Client: The target is a DUF2493 domain-containing protein from a marine sediment metagenome.
Target sequence: MKVIVCGDRHWIGWAAIKRELERLPSDTVIIHGAAKGADTIAGVLGVRMGLEVRVYPAEWEQFGRAAGAIRNKWMLDARPNLVLAFHNDIRRSRGTANMIGIARKKGVEVKLFED
Starting antibody, HC (VH) and LC (VL), numbered sequentially along each chain: VH: QVQLVQSGAEVKKPGSSVKVSCKASGYNIKNYAMHWVRQAPGQGLEWIGYILPVFSVTEYNQKFKDKATITADESTNTAYMELSSLRSEDTAVYYCARMTKNSDYWGQGTLVTVSS VL: DIQMTQSPSTLSASVGDRVTITCSASSSVKNFHWYQQKPGKAPKLLIYTNNKRYSGVPARFSGSGSGTEFTLTISSLQPDDFATYYCHQTYNLPPTFGQGTKVEVK

Backbone model:
Amino acid sequence: MKVIVCGDRHWIGWAAIKRELERLPSDTVIIHGAAKGADTIAGVLGVRMGLEVRVYPAEWEQFGRAAGAIRNKWMLDARPNLVLAFHNDIRRSRGTANMIGIARKKGVEVKLFED
Amino acid sequence: QVQLVQSGAEVKKPGSSVKVSCKASGYNIKNYAMHWVRQAPGQGLEWIGYILPVFSVTEYNQKFKDKATITADESTNTAYMELSSLRSEDTAVYYCARMTKNSDYWGQGTLVTVSS
Amino acid sequence: DIQMTQSPSTLSASVGDRVTITCSASSSVKNFHWYQQKPGKAPKLLIYTNNKRYSGVPARFSGSGSGTEFTLTISSLQPDDFATYYCHQTYNLPPTFGQGTKVEVK
């Protein structure tokens, strides 16, 4: 199972992310965009749980302001089964809103979590 | 394709320090945790800690928290582990490893011998 | 820390034998693995996530169990299989290994 984790760059809710990752199959691959907050927490928890983690950093120097959206497209091209988004107000986050939007358009299940 | 090559064996006196290197090829260490594991002569395996360079995160086994310092240099694609205040019981083979279910790669090991 | 206890510590066997190694965890674990190590070499992953074979691992190796009790089975021991075997958990920090089981020539 391939799962994208995204969300608030200021997310500090380790327990929420841990709870959702623990519900996933033990052969799950975690995909994230190397952002602060939710991505960092998912990456560290993935290491602790012994899961495969695939990292897609945004290429800010090459693509400027589009780098985040381009990186989100690359993550979606990996054909994930699920997106877990951790954000209290996605209207204030273009990156998380973009990830949710393109995933739903491709028919990928999205679960949004607020703390 | 993926290869982890460690620095050579070291003989050290008690109280000194040693820095073991682990050069990766075939992938970018920035994006993967690098674990360190030791094996004392005739003994089993002990996990020391890891570095996840993309986030500048390290986590240590409590047993080694004041003994080991794990770092990475992304420009040379190399991880390091420094052992301080060496004692004879630190004599062991030290391995670096990328340990996941889809990519299990280990260095060849570095023997550190601590004797007076 | 989750203690992993293997049984037996040493096992003498002949080529063709069915070999069984057990590992007990001091509390329930989810991500359980088996490693093989030959003298002077780094460990190699054999079985991950309780019962899945790592790439290139022969079908004679199988893992079973869940919770606190796990078993590695070699259905027909081959000359290449004389080695030390370690169980390993990654569910809780710190990751821990069993003390090892040496499989040696009878």
């Amino acid at each position: 199972m391939k799962v994208i984790v995204c969300g608030d760059r200021h997310w500090i809710g380790w327990a929420a992310i841990k709870r959702e990752l623990e519900r996933l199959p033990s052969d799950t691959v975690i995909i994230h965009g190397a952002a602060k907050g939710a991505d960092t927490i998912a990456g560290v928890l993935g290491v602790r749980m012994g899961l495969e983690v695939r990292v897609y950093p945004a290429e800010w120097e090459q693509f400027g302001r589009a780098a985040g959206a381009i990186r989100n497209k690359w993550m979606l091209d990996a054909r994930p089964n699920l997106v877990l988004a951790f954000h209290n107000d996605i209207r204030r986050s273009r990156g998380t809103a973009n990830m949710i939007g393109i995933a739903r358009k491709k028919g990928v299940e999205v679960k949004l979590f607020e703390d | 394709q993926v290869q982890l090559v460690q620095s050579g064996a070291e003989v050290k006196k008690p109280g000194s320090s040693v820095k073991v290197s682990c050069k990766a090829s075939g992938y970018n260490i920035k994006n993967y945790a690098m674990h360190w594991v030791r094996q004392a002569p005739g003994q089993g395996l002990e996990w020391i800690g890891y570095i996840l360079p993309v986030f500048s995160v390290t986590e240590y086994n409590q047993k080694f928290k004041d003994k080991a310092t794990i770092t990475a240099d992304e420009s040379t694609n190399t991880a390091y582990m420094e052992l301080s205040s060496l004692r004879s019981e630190d004599t062991a083979v030290y391995y670096c490893a990328r340990m996941t279910k889809n990519s299990d790669y280990w260095g060849q090991g570095t023997l550190v011998t601590v004797s007076s | 820390d989750i203690q992993m206890t293997q049984s037996p510590s040493t096992l003498s066997a002949s080529v063709g034998d069915r070999v069984t190694i057990t590992c007990s965890a001091s509390s329930s674990v989810k991500n359980f693995h088996w490693y093989q190590q030959k003298p002077g070499k780094a460990p190699k992953l054999l079985i991950y996530t309780n019962n899945k074979r790592y790439s290139g691992v022969p079908a004679r190796f199988s893992g079973s169990g869940s919770g606190t009790e796990f078993t590695l089975t070699i259905s027909s021991l081959q000359p290449d299989d004389f080695a030390t075997y370690y169980c390993h958990q990654t569910y809780n920090l710190p990751p821990t290994f069993g003390q090892g089981t040496k499989v040696e020539v009878k």
Everything said here about structure or outcome is computed from predicted models of the binding interface, not measured.
Step one is LC L93->D. What does L93 do, and what happens?

Consultant: L93 sits in CDR-L3 and packs against the target's R48, on a helix. With the swap, the design ranks far worse, so the baseline stays as it is. The model finds no reliable placement for D93. Its negative charge might be expected to attract R48, so the likelier problem is the loss of a greasy side chain.

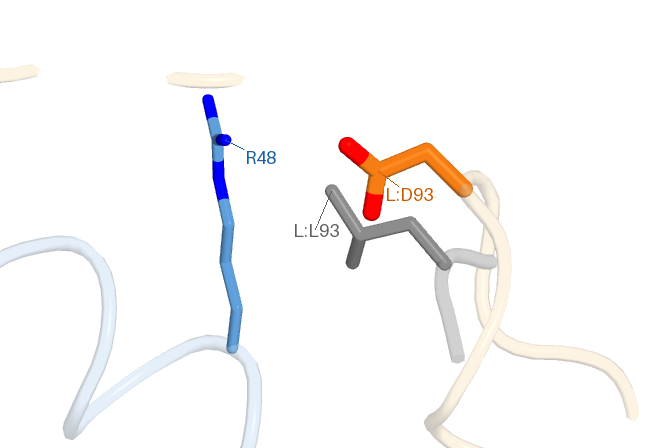
LC L93->D beside the target's R48, with the old side chain in gray, the new one in orange and the target in blue. Each close-up shows one of several predicted models, with close polar atoms joined by dashes; the description keeps to bonds found in a majority of the models.

Client: Next, LC T49->D, in CDR-L2?

Consultant: T49 rests on the target's S26, in a loop. This swap leaves the ranking about where it was, and the baseline keeps T49. D49 still rests on S26, and elsewhere HC S103 gains an H-bond to the target's E52. Both side chains are small and polar, which may be why the exchange matters so little.

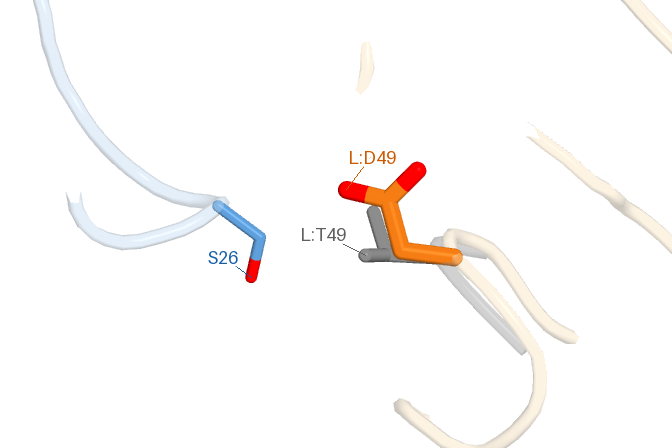
LC T49->D near the target's S26, with the old binder laid onto the new pose.

Client: Now the heavy chain: HC Y50->V, in CDR-H2?

Consultant: Y50 packs on V47, a greasy residue on a target helix. The model considers the V50 version far less likely to bind, and the baseline is unchanged. No dependable position emerges for V50. Valine is greasy too, so what is missing is probably the size and the aromatic ring of tyrosine.

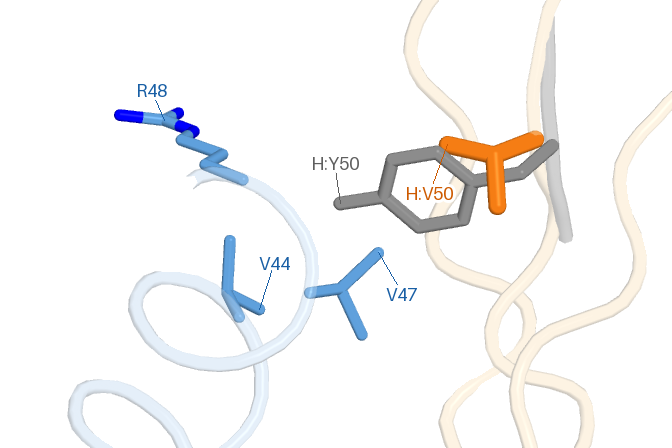
HC Y50->V near the target's V44, V47 and R48, with the variant laid onto the earlier design's pose.

Client: And at the same position, HC Y50->P?

Consultant: The starting point is the same, Y50 against the target's V47. P50 also ranks far worse, and Y50 stays in the baseline. Again the model cannot place the new residue with any certainty. Proline is small and lacks an aromatic ring, so the same inference holds.

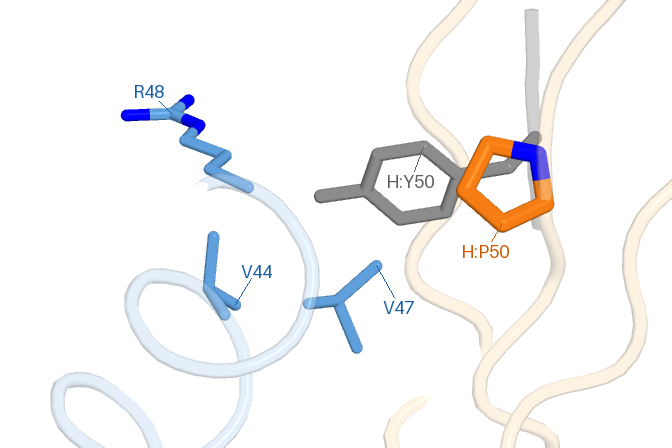
HC Y50->P near the target's V44, V47 and R48.

Client: Back to CDR-L3 for LC Y91->F. What is at stake there?

Consultant: Y91 makes only slight contact with the target's E22 and R48. Here the design ranks better, and F91 joins the baseline. F91 now packs on the target's K18, E22 and M49, and its backbone H-bonds to the backbone of R48. HC S103 also gains an H-bond to E52. Removing the hydroxyl makes the ring greasier, which plausibly suits M49.

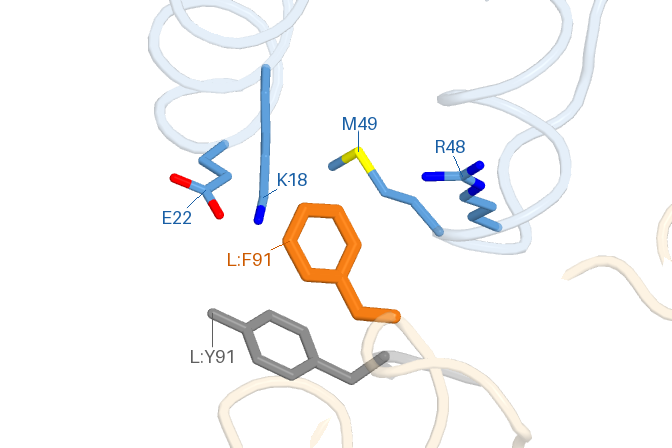
LC Y91->F among the target's K18, E22, R48 and M49.

Client: With F91 in place, what about HC F55->N, in CDR-H2?

Consultant: F55 is a busy residue, packing on the target's H32, A34, D39 and T40. Replacing it makes binding far less likely, by the model, so F55 stays. N55 does find polar partners: its side chain H-bonds to the backbone of A34 and to T40. Nearby, HC K30 reaches P57, while HC L52 and V54 both pack on V55. None of this appears to make up for the lost aromatic bulk.

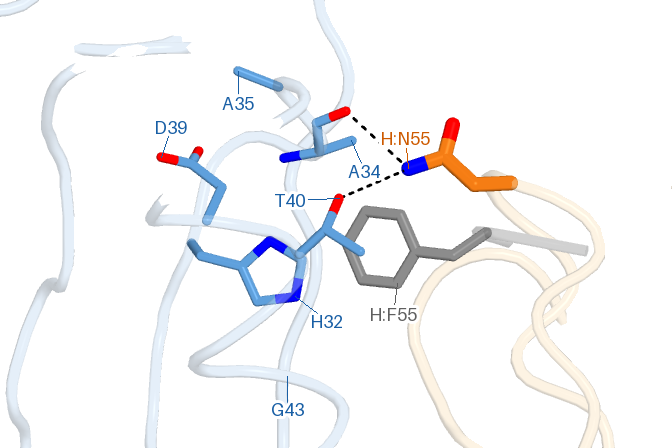
HC F55->N among the target's H32, A34, A35, D39, T40 and G43.

Client: LC T49 again, this time T49->Y?

Consultant: In the baseline T49 still rests on the target's S26. The larger residue ranks worse, though not drastically so, and T49 remains. On paper Y49 gains contacts: its side chain H-bonds to the backbone of S26 and G50, and it packs on S26 and D27. But HC S103 loses its H-bond to E52, and LC F91 no longer packs on E22. Perhaps the added bulk disturbs those neighbours.

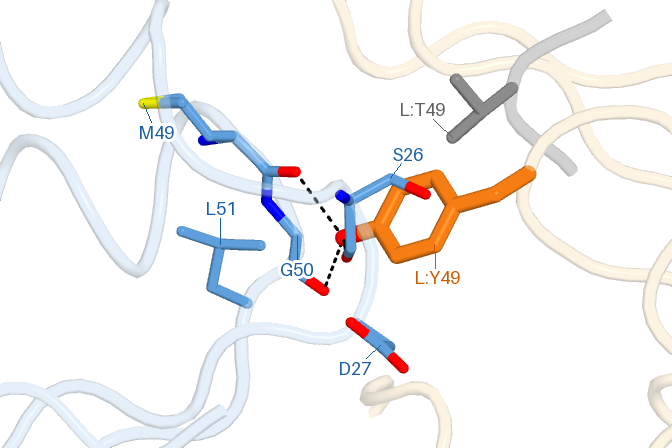
LC T49->Y near the target's S26, D27, M49, G50 and L51.

Client: The next step combines three: HC V54->L + HC K101->N + LC N50->A. What do the old residues do?

Consultant: V54, in CDR-H2, only grazes the target's A34 and V55. K101, in CDR-H3, packs on G50, H-bonds through its side chain to the backbone of M49, and shares a backbone-to-backbone H-bond with G50. LC N50, in CDR-L2, has no steady contact. Together the swaps rank better, and all three enter the baseline.

L54 now packs firmly on A34 and V55. N101 keeps the backbone pairing with G50, packs on S26 and G50, and its side chain H-bonds to the backbone of S26, M49 and G50. A50 still touches nothing. Elsewhere, HC E59 packs on R48, and the side chains of HC N102 and LC K30 H-bond to the backbone of D27 and E22. In exchange, HC F55 loses D39 and HC S103 loses E52. Extra greasy contact and a well-suited polar side chain may both help, but nothing here separates the three.

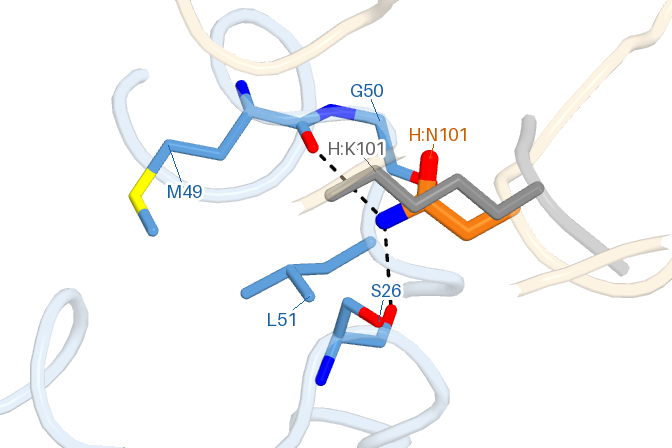
HC K101->N near the target's S26, M49, G50 and L51.

Client: On that new baseline, HC Y50->H?

Consultant: Y50 still packs on the target's V47. H50 packs there too, yet the design ranks far worse and Y50 is kept. HC Y32 picks up E52 and HC L52 picks up V47, while HC L54 loses A34 and HC N102 loses its H-bond to D27. Histidine is smaller and more polar than tyrosine, which may suit greasy V47 less well, though the contacts alone don't explain so large a drop.

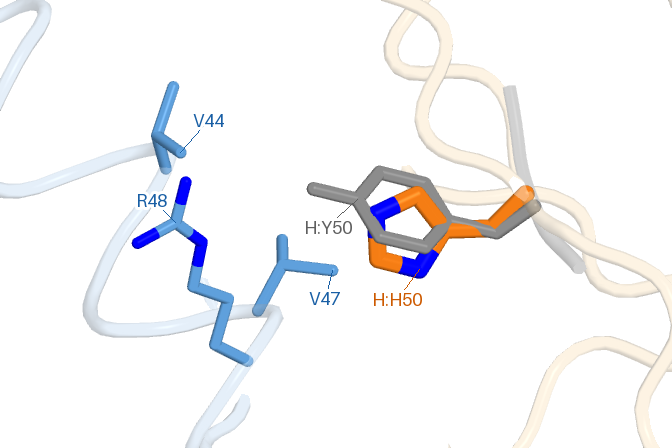
HC Y50->H near the target's V44, V47 and R48.

Client: What about a framework position, LC Y48->D?

Consultant: Y48 has only a light touch on the target's D27. The ranking hardly moves, and the baseline retains Y48. D48 has no steady contact. HC T100 gains an H-bond to E52 and HC N102 packs on E52, while HC N101 loses its H-bond to the M49 backbone and its packing on G50. With so slight a contact to begin with, there is probably little to lose.

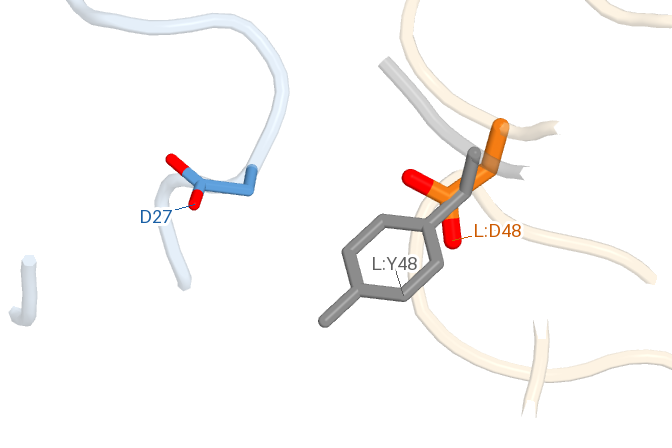
LC Y48->D near the target's D27.

Client: Then HC L52->D, in CDR-H2?

Consultant: L52 makes only marginal contact with the target's G43 and V47. Even so, the D52 design is far less likely to bind, by the model, and L52 stays. D52 gets no trustworthy placement. A negative charge beside greasy V47 is a poor match, which is the likeliest reason.

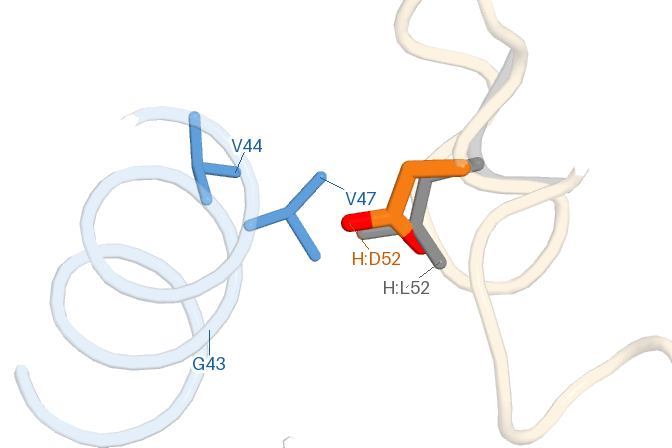
HC L52->D near the target's G43, V44 and V47.

Client: LC K30->V, in CDR-L1?

Consultant: The K30 side chain H-bonds to the backbone of the target's E22 and L24. Without it the design ranks far worse, so K30 stays in the baseline. V30 has no steady contact. HC Y32 now packs on E52 and R54 and HC L54 on P57, but HC L54 loses A34, HC E59 its packing on R48, and HC N101 its packing on S26. Valine's side chain cannot H-bond, so those polar links have no substitute.

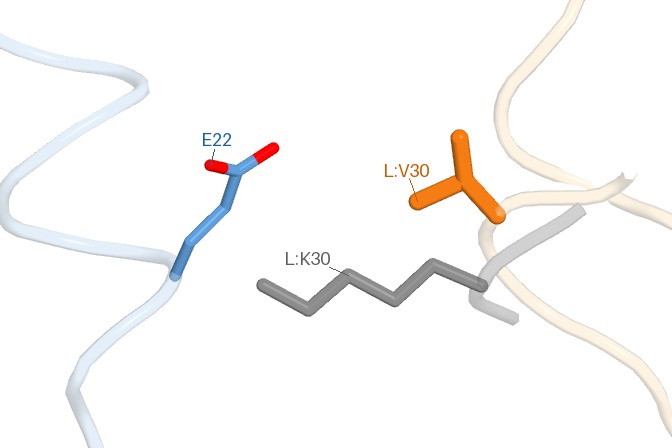
LC K30->V near the target's E22, with the old binder laid onto the new pose.

Client: In CDR-L3, LC P95->F?

Consultant: P95 has no steady contact with the target. The swap ranks better, and F95 is carried forward. F95 packs on R48, and LC Y48 now packs on D27. Aromatic rings often pair well with arginine, a plausible reason for the gain.

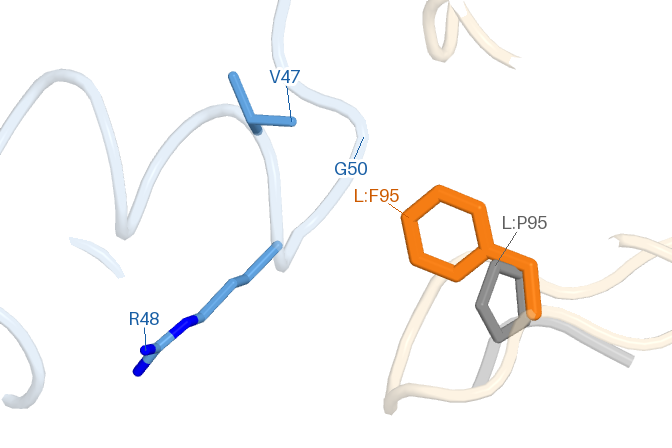
LC P95->F near the target's V47, R48 and G50.

Client: Another combination: HC Y32->W + HC L54->W + HC F55->S. What do those three touch?

Consultant: Y32, in CDR-H1, barely meets the target's V53. In CDR-H2, L54 packs on A34 and V55, and F55 on H32 and T40. The triple swap ranks far worse, and the baseline keeps all three originals.

W32 packs on E52, and W54 on H32, A34 and V55, but S55 has no steady contact. HC L52 gains V47, LC N31 gains M49, and LC K52 gains an H-bond to S26. Lost are HC N31's packing on V55, HC E59's on R48, and LC K30's H-bond to the E22 backbone. Small, polar S55 cannot replace an aromatic ring, in line with F55->N, but the share of each swap is unknown.

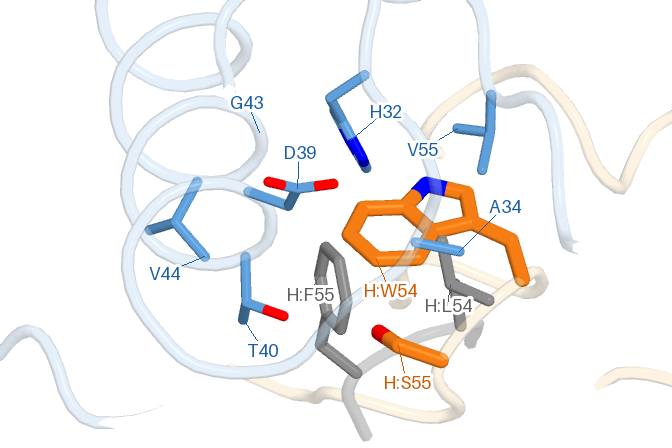
HC L54->W + HC F55->S among the target's H32, A34, D39, T40, G43, V44 and V55.

Client: LC N31->Q, a close chemical relative in CDR-L1?

Consultant: N31 packs on the target's S26, and its side chain H-bonds to the backbone of M49. Despite the similarity, Q31 ranks far worse, and N31 stays. The H-bond to M49 survives, but the packing on S26 goes. So do LC K30's H-bond to the E22 backbone and the packing of LC Y48 and T49 on D27. Glutamine is longer, and that extra length may not fit here.

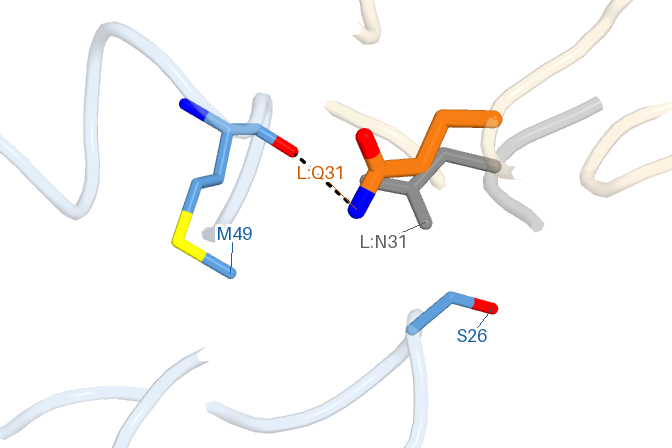
LC N31->Q near the target's S26 and M49.

Client: And HC N28->T, in CDR-H1?

Consultant: N28 has no steady contact with the target, and neither does T28. The two designs rank about the same, so N28 remains. The one recorded change is that HC N101's side chain loses its H-bond to the G50 backbone. A residue this detached probably has little influence.

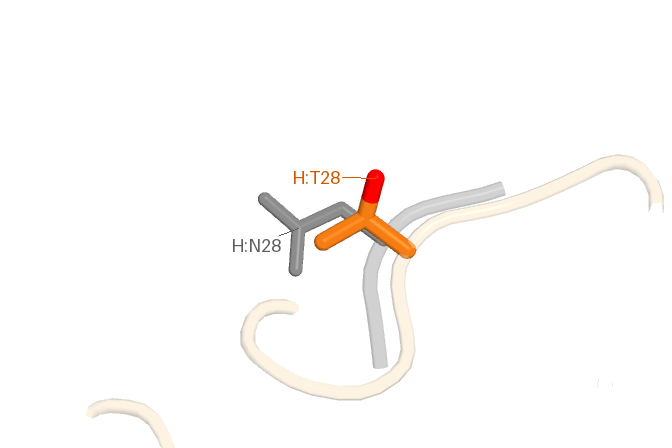
HC N28->T, with no target residue close enough to be drawn.

Client: Which design stands at the end?

Consultant: The one set by LC P95->F, which also carries LC Y91->F, HC V54->L, HC K101->N and LC N50->A. It ranks far better than the start, and its predicted interface is confident.
Final design: VH: QVQLVQSGAEVKKPGSSVKVSCKASGYNIKNYAMHWVRQAPGQGLEWIGYILPLFSVTEYNQKFKDKATITADESTNTAYMELSSLRSEDTAVYYCARMTNNSDYWGQGTLVTVSS VL: DIQMTQSPSTLSASVGDRVTITCSASSSVKNFHWYQQKPGKAPKLLIYTANKRYSGVPARFSGSGSGTEFTLTISSLQPDDFATYYCHQTFNLPFTFGQGTKVEVK

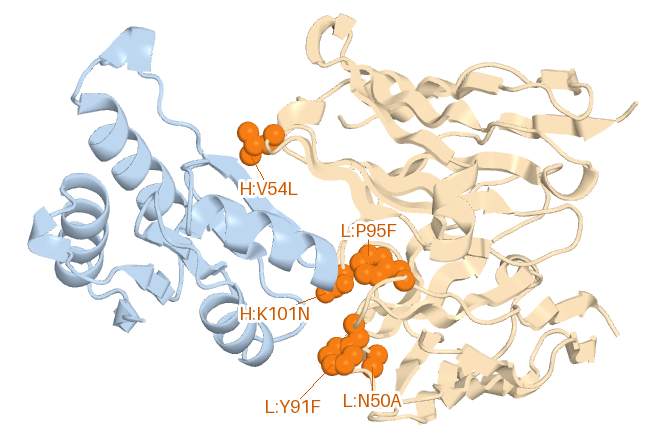
The whole final complex, target in pale blue and binder in pale orange, with the side chains that differ from the start as orange spheres.

Client: So what does this target want from a binder?

Consultant: The predictions favor large aromatics at two heavy-chain positions. Y50 belongs against V47: V, P and H all rank far worse, even though H keeps the contact. F55 belongs against H32 and T40: N fails despite its H-bonds, and S fails as part of a combination. L52 should stay greasy, or at least not become acidic.

On the light chain, L93 wants a greasy side chain near R48, F95 adds an aromatic on the same arginine, and F91 is preferred to tyrosine. K30 and N31 need polar side chains of the right kind, since V30 and Q31 both rank far worse. Position 49 accepts T or D but not bulky Y.

HC L54 and N101 look useful, against A34 and V55 and along the S26 to G50 loop, but they arrive together with LC A50, so their separate worth is unproven. LC Y48 and HC N28 appear tolerant, although Y48 is tested before it packs on D27. HC E59 and LC K52, in predicted salt bridges with R48 and D27, are never swapped; keeping them is the cautious choice.

Above all, avoid acids at the greasy contacts, shrinking the key aromatics, and judging a swap by its new H-bonds alone.